# Tuning a nanobody against a methyltransferase DNA-binding domain

The target is a bacterial protein from the Terrabacteria group, annotated as containing the DNA-binding domain of a methylated-DNA-[protein]-cysteine S-methyltransferase. The sequence used may be just one domain of it.

Target sequence: MNGTFHSVYEIVARIPEGKVATYGQIAQMLGKPRGARLVGWAMRAAPEHLDLPCHRVINRLGEMAPDYVFGGAHIQRALLEGEGVTFDRHGRVNMERHRWIG

The site combines helices and loops. It takes in the target's Glu17, the stretch from Glu48 to Arg56, a loop from Val69 to Gly72, and helical residues between His74 and Gly82.

The binder is a 125-residue nanobody, numbered sequentially along its chain rather than by an antibody scheme.

Starting sequence: EVQLLESGGGLVQPGGSLRLSCAASGRTFSIKAMGWFRQAPGKGREFVATIIDKKDRKYYGDSVKGRFTISRDNSKNTAYLQMNSLRAEDTAVYYCAAATERRTLLFRESRYDYWGQGTQVTVSS

The predicted pose of the binder on its target:
């Protein structure tokens, strides 16, 4: 499990500014297509010193993480908007434009 | 080394305004972001706002968005926090912070390398 967490962190660290990836996308890149929940657990356990761009990881619908993860849902969105990420009228990331292709 | 000095705190009535200043000195060319945090009695530090170098990208905590505006004057190496529509719950010691490396998640206090000593803001009728 810890080796898998390390692999999650390596992938997340590569997500470019202005792009996003889904939990399921990261799981697929690890060869674990059902592992979206495992990716979520790894993100919660991420060592602070790695300075991972955790805000760039979103669910498959383009929605923000639960409010408490970033001190409020608005904080994650604000971070992404500052990187040039755009949102539709329902508050979901414009995935066609911003999804990282890896 | 960077030194940060806050000023502009004080006593103000609810609905009033204050402008905080954070003057940076020392190796100010190395500053990549400047931010404000606050600490109310008996609470941990709360993220208020940050402004990032060059692009002047600005981020605000939920409790202050729409009421507070962060800005800076690079010629004076000074960041400002304009606080409008103040409420009793804004009462806190306000701390300025500076990051000297490019970092993500600037709402976290751990991302900042240098801190001022704080300035008291009291909102009371």
């Amino acid at each position: 499990m810890n080796g898998t967490f390390h692999s999650v962190y390596e992938i997340v660290a590569r997500i470019p500014e202005g792009k996003v990836a889904t939990y399921g996308q990261i799981a697929q890149m690890l060869g674990k297509p059902r592992g979206a929940r495992l990716v979520g657990w790894a993100m919660r356990a991420a060592p602070e010193h790695l300075d991972l761009p955790c805000h760039r990881v979103i669910n498959r619908l383009g929605e923000m993480a639960p409010d408490y993860v970033f001190g409020g849902a608005h904080i994650q969105r604000a971070l992404l908007e500052g990187e040039g990420v755009t949102f539709d009228r329902h508050g979901r990331v414009n995935m066609e434009r911003h999804r990282w292709i890896g | 080394e960077v030194q940060l000095l806050e000023s502009g705190g004080g006593l103000v009535q609810p609905g009033g305004s204050l402008r905080l200043s954070c003057a940076a000195s020392g190796r100010t060319f190395s500053i990549k972001a400047m931010g404000w945090f606050r600490q109310a009695p008996g609470k941990g530090r709360e993220f208020v706002a940050t402004i990032i170098d060059k692009k002047d990208r600005k981020y605000y905590g939920d409790s202050v968005k729409g009421r507070f505006t962060i800005s800076r004057d690079n010629s004076k190496n000074t960041a400002y926090l304009q606080m409008n529509s103040l409420r009793a719950e804004d009462t806190a010691v306000y701390y300025c912070a500076a990051a000297t490396e490019r970092r993500t998640l600037l709402f976290r206090e751990s991302r900042y390398d240098y801190w001022g000593q704080g300035t008291q803001v009291t909102v009371s009728s």

Every structure and every verdict on binding here comes from a computed prediction, not a measurement. Each mutant is built on the current lead and compared with it. The first lead is the starting design, which the model cannot place on the target with confidence.

## Ser110→His

Ser110 lies in the binder's third hypervariable loop, CDR3, and has no contacts that can be trusted. With histidine there, the nanobody is less likely to bind, by the model. Its placement remains uncertain, so no contact explains the decline, and serine stays.

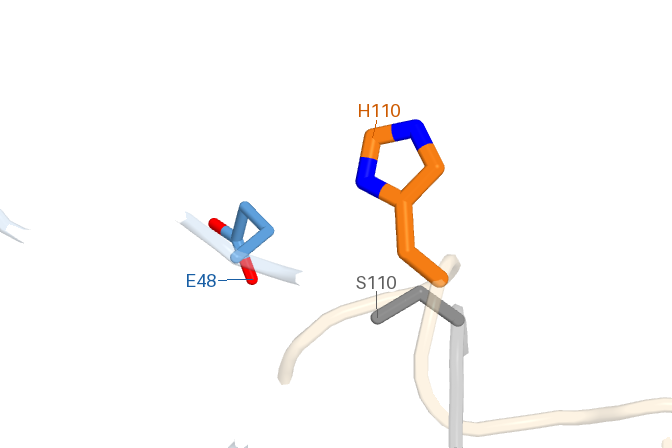
Ser110→His near the target's Glu48, with the old side chain in gray, the new one in orange and target residues in blue. Here and below, any dashes link polar atoms that lie close in one sampled model; the discussion ignores those that don't recur across predictions.

## Arg103→Lys and Arg108→Gly

Neither of these CDR3 arginines has an established partner yet. The model rates the double mutant less likely to bind, and it is dropped. Lysine keeps the positive charge while glycine removes a side chain altogether, but neither can be blamed individually, and the binding position is still unresolved.

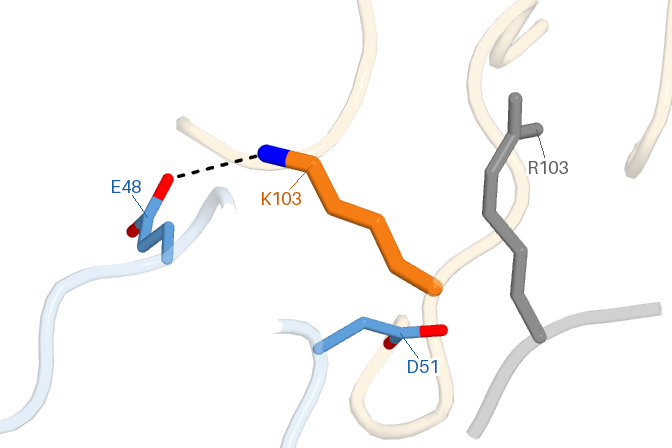
Arg103→Lys, shown with the target's Glu48 and Asp51.

## Arg103→Ser

The binder's Arg103, its contacts still unknown, now changes alone to a small, neutral residue. Binding becomes less likely in the prediction, and arginine is retained. Losing length or charge may matter, though there is no dependable structure to show how.

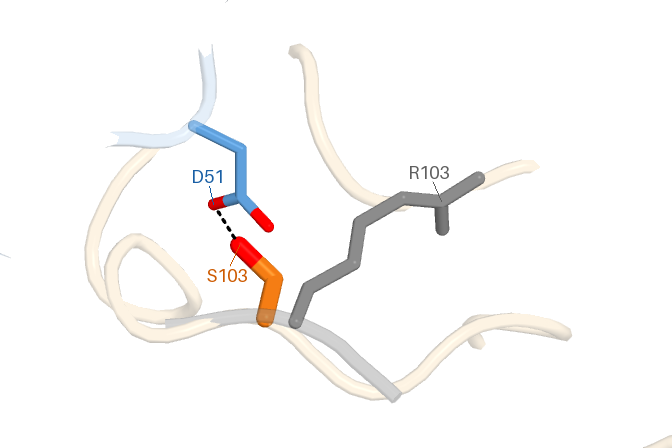
Arg103→Ser, shown with the target's Asp51.

## Phe107→Trp and Arg108→Thr

This mutant enlarges an aromatic ring in CDR3 and shortens its charged neighbor, neither of which has a defined contact. By the model, it is less likely to bind. It also fails to settle on the target, so the cause is unclear, and both changes are discarded.

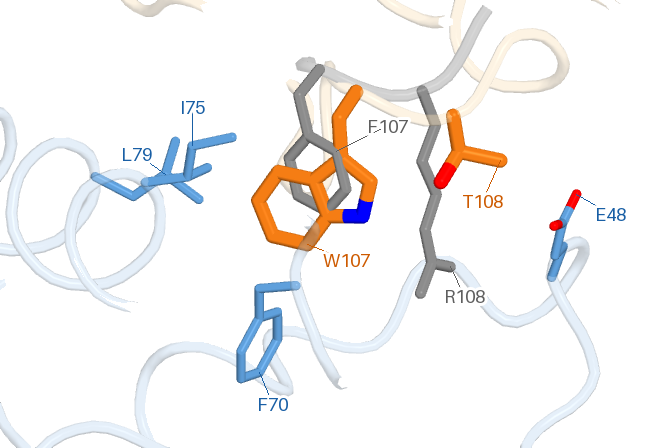
Phe107→Trp and Arg108→Thr, with the target's Glu48, Phe70, Ile75 and Leu79.

## Thr104→Asn and Glu109→Pro

Both positions are in CDR3, again without reliable contacts. The pair makes the nanobody more likely to bind, by the model, and this mutant becomes the current lead.

A confident arrangement now emerges. The binder's Asn104 hydrogen-bonds through its backbone to the target's Asp51, also bonds to that residue's backbone, and rests against the target's Leu52 and Pro53. Pro109 makes no lasting contact, but it may stiffen the loop, and it removes a negative charge from a binder facing acidic residues. This mutant alone cannot divide the credit.

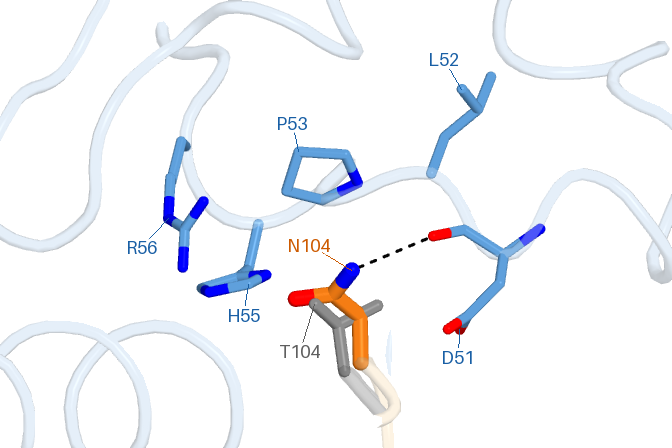
Thr104→Asn beside the target's Asp51, Leu52, Pro53, His55 and Arg56.

## Arg57→Ser

In CDR2, Arg57 forms a salt bridge with the target's Glu17 and lies against its Gly82, hydrogen-bonding to the backbone there. The serine mutant is far less likely to bind, according to the model, and its placement is no longer reliable. Serine is probably too short to reach this edge of the site, and it has no charge to offer. Arg57 stays.

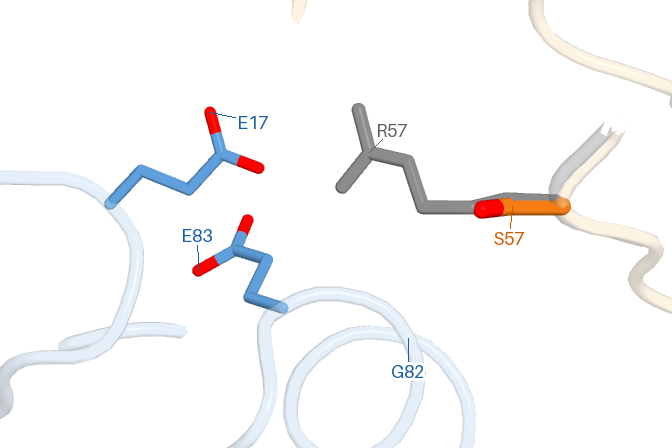
Arg57→Ser laid onto the earlier design's pose, with the target's Glu17, Gly82 and Glu83.

## Ser30→Asp and Asn104→Thr

Ser30, in CDR1, has no steady partner, whereas Asn104 engages the target's Asp51, Leu52 and Pro53. The prediction makes this mutant less likely to bind, and it is set aside. The defined arrangement disappears even though Pro109 remains. Losing asparagine is a plausible cause, but the added negative charge could also contribute.

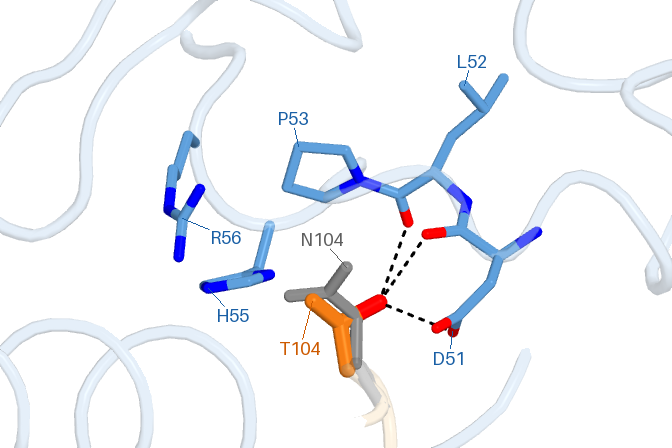
Asn104→Thr, shown with the target's Asp51, Leu52, Pro53, His55 and Arg56.

## Arg108→Phe

In the current lead, CDR3's Arg108 only grazes the target's Glu48. Phenylalanine leaves the binder less likely to bind, by the model, and without a trustworthy position on the target. Charges attract over a distance, so arginine may help near a glutamate even with little direct contact. It is kept.

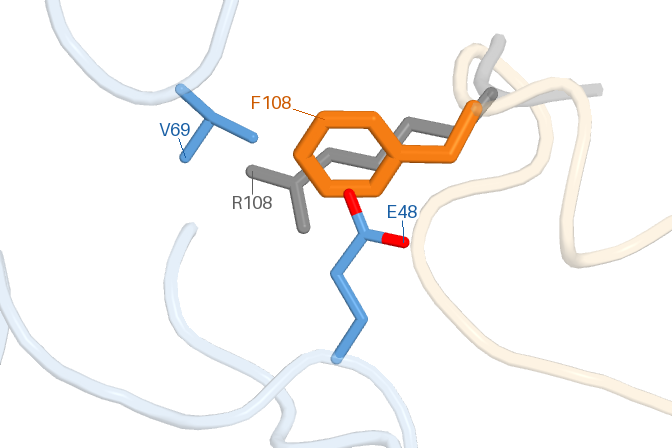
Arg108→Phe near the target's Glu48 and Val69.

## Leu106→Ile

Leu106, in CDR3, has no persistent contact with the target. Its isomer makes the design far more likely to bind, by the model, and gives a new lead.

Ile106 packs against the target's Leu79, and its neighbors shift. The binder's Leu105 leaves the target's His55 and Phe70 for Glu48 and gains a backbone hydrogen bond to Asp51, which Asn104 now also packs against. Isoleucine branches closer to the backbone than leucine does, so it may favor a loop shape that fits better while adding a hydrophobic contact.

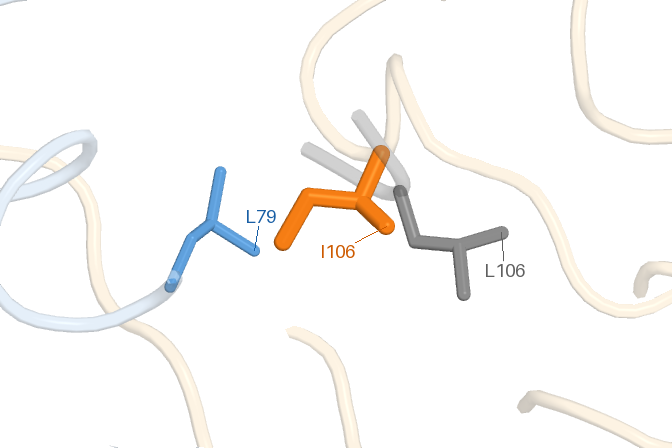
Leu106→Ile beside the target's Leu79.

## Arg102→Tyr

The binder's Arg102, in CDR3, forms a salt bridge with the target's Glu17. With tyrosine, the model judges the nanobody less likely to bind, so the lead stands.

Tyr102 merely brushes Asp51, and the binder's Leu105 loses Glu48. Elsewhere, the binder's Lys54 pairs with Glu17, its Tyr60 backbone bonds to His74, and its Arg111 bonds to the Glu48 backbone. These gains apparently do not make up for the original charge pair.

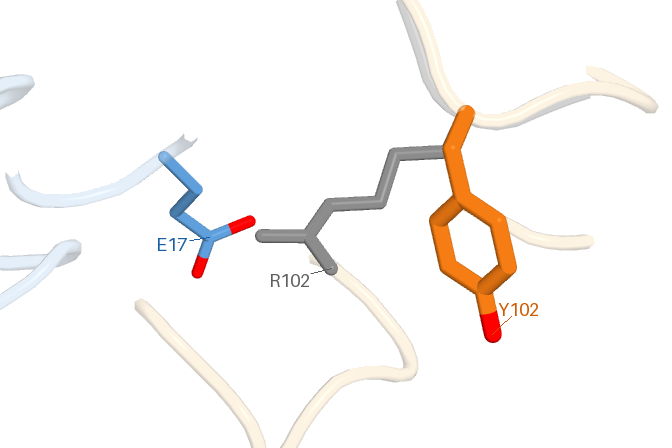
Arg102→Tyr, shown with the target's Glu17.

## Arg102→Gly

The same arginine, partner to the target's Glu17, now loses its side chain entirely. This mutant is far less likely to bind in the model's estimate and is rejected.

Gly102 scarcely meets Asp51, and the binder's Leu105 stops packing on that residue, although Arg111 again bonds to the Glu48 backbone. Both replacements point to the value of the salt bridge. Glycine may cost more because it also loosens the loop and no lysine takes over at Glu17.

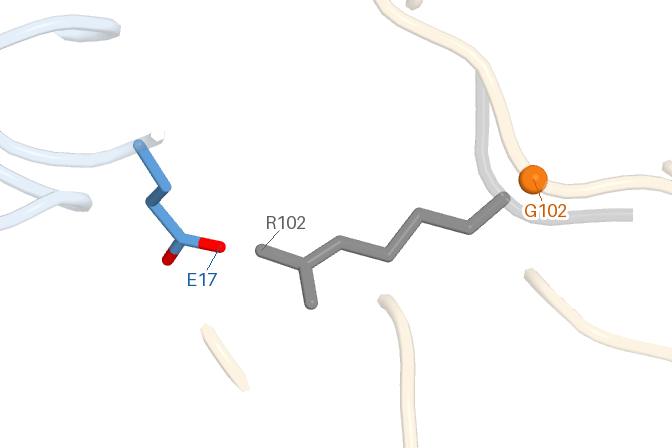
Arg102→Gly, shown with the target's Glu17.

## Leu105→Gln

Leu105, in CDR3, lies against the target's Glu48 and Asp51 and bonds to Asp51 through its backbone. The glutamine mutant is about as likely to bind, by the model, so leucine stays.

Gln105 keeps the Asp51 contacts and adds a hydrogen bond to the target's Leu52 backbone. The binder's Arg111 gains the Glu48 backbone, while Arg103 loses Asp51 and Phe107 loses Gly71. The exchanges seem to cancel, and the backbone bond that both residues make may matter more than the side chain.

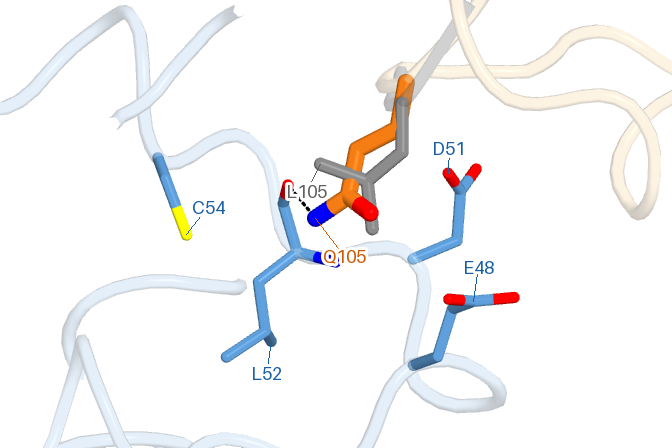
Leu105→Gln among the target's Glu48, Asp51, Leu52 and Cys54.

## Ile52→Arg

The binder's Ile52, in CDR2, makes no regular contact. Arginine here is more likely to bind, by the model, and is carried forward in the new lead.

Arg52 only skims the target's Leu79. The framework's Lys65 comes to rest on His74, while Arg57 gives up its salt bridge to Glu17 and its hydrogen bond to Gly82. These contacts do not readily explain the gain, though extra positive charge may suit an acidic site.

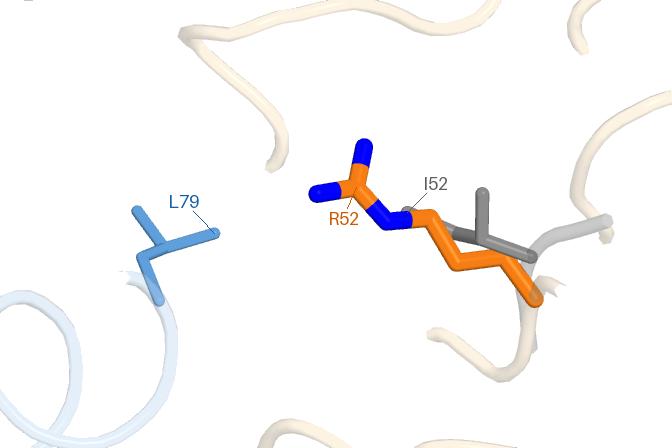
Ile52→Arg near the target's Leu79.

## Arg111→Gln

Arg111, in CDR3, packs against the target's Asp51. Glutamine makes binding far less likely, the model predicts, and is not adopted. It makes only glancing contact with Glu48 and Asp51, and the binder's Leu105 loses its packing on Asp51. Even without a salt bridge, arginine's length and charge probably help seat the loop against this acidic patch.

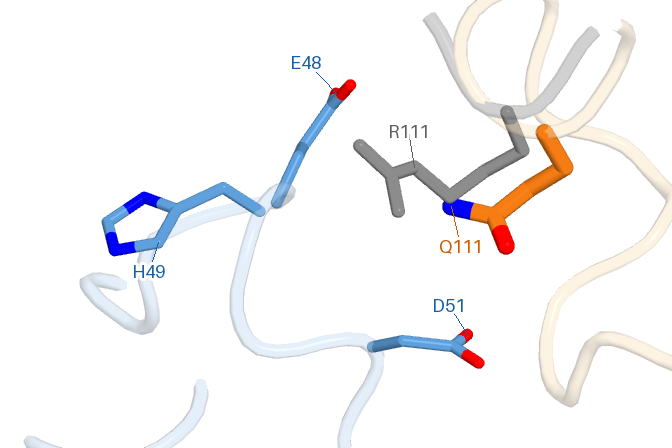
Arg111→Gln near the target's Glu48, His49 and Asp51.

## Phe107→Ile

CDR3's Phe107 covers the target's Val69, Phe70 and Gly71. The isoleucine mutant comes out less likely to bind in the model, and phenylalanine remains. Ile107 keeps Phe70 and reaches Ile75 but leaves Val69 and Gly71. A flat ring probably lies along this loop better than a compact, branched side chain can.

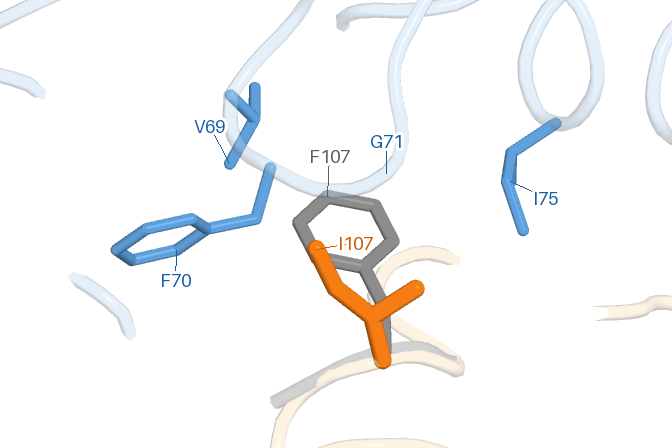
Phe107→Ile with the target's Val69, Phe70, Gly71 and Ile75.

## Asn104→Thr

In the current lead, Asn104 hydrogen-bonds with the target's Asp51 and packs against Asp51, Leu52, Pro53 and His55. Restoring threonine alone makes the nanobody far less likely to bind, by the model, so asparagine stays.

Thr104 still hydrogen-bonds to Asp51, but loses the side-chain bond to its backbone and the packing on Leu52 and His55. The binder's Arg102 also loses Glu17, and Arg103 loses Asp51. Asparagine's longer amide appears to position this whole stretch of CDR3, which supports a role for it in the earlier paired gain.

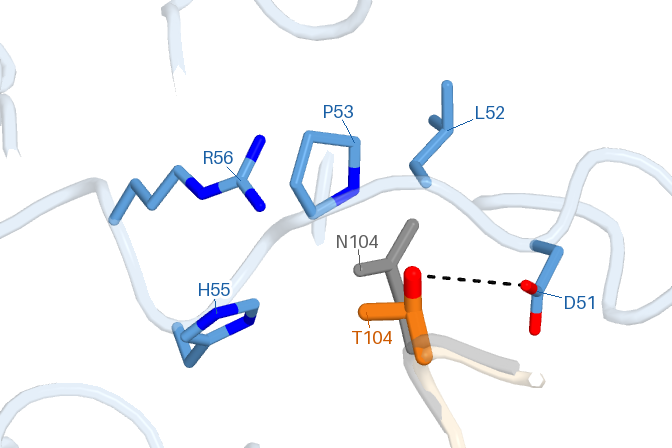
Asn104→Thr against the target's Asp51, Leu52, Pro53, His55 and Arg56.

## What the predictions favor at this site

The best design carries Ile52→Arg, Thr104→Asn, Leu106→Ile and Glu109→Pro. By the model, it is far more likely to bind than the start, and its interface is confidently predicted.

Final sequence: EVQLLESGGGLVQPGGSLRLSCAASGRTFSIKAMGWFRQAPGKGREFVATIRDKKDRKYYGDSVKGRFTISRDNSKNTAYLQMNSLRAEDTAVYYCAAATERRNLIFRPSRYDYWGQGTQVTVSS

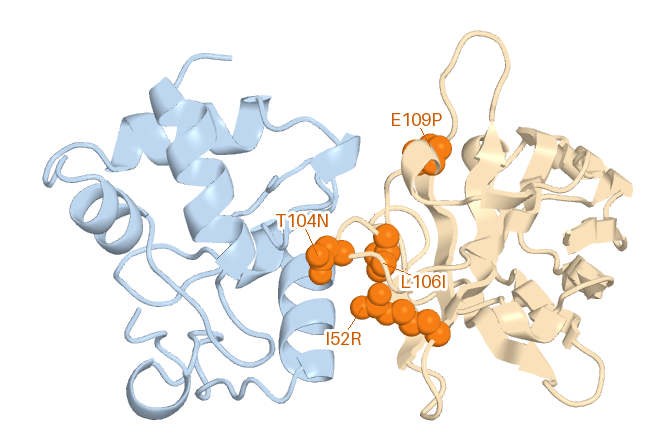
The whole final complex, with the target in pale blue, the binder in pale orange and side chains that differ from the start as orange spheres.

The predictions favor a positively charged CDR3 facing the target's acidic residues. Arg102 pairs with Glu17, Arg108 pairs with Glu48, and Arg103 and Arg111 lie against Asp51. Ser110 adds a hydrogen bond to Glu48. At the center, Asn104 supplies an amide that fits the target's Asp51 to His55 segment, while position 105 accepts leucine or glutamine.

The target's nonpolar surface calls for particular shapes: the binder's Ile106 against Leu79, and its Phe107 ring over Val69 to Gly71. CDR2 and the framework cover the neighboring helix, with Arg57 on Gly82, Tyr59 on Ala78 and Leu79, Phe47 on Ile75, and Tyr60, Asp62 and Lys65 at His74. Of these helix contacts, only position 57 is tested. Arginine is also favored at binder position 52, for uncertain reasons.

The changes to avoid, on these predictions, are neutral replacements for the binder's arginines at 57, 102, 103, 108 and 111, threonine at 104, leucine at 106, isoleucine at 107 and histidine at 110. The evidence at 103 and 110 is weaker, because it comes from designs with no reliable placement on the target.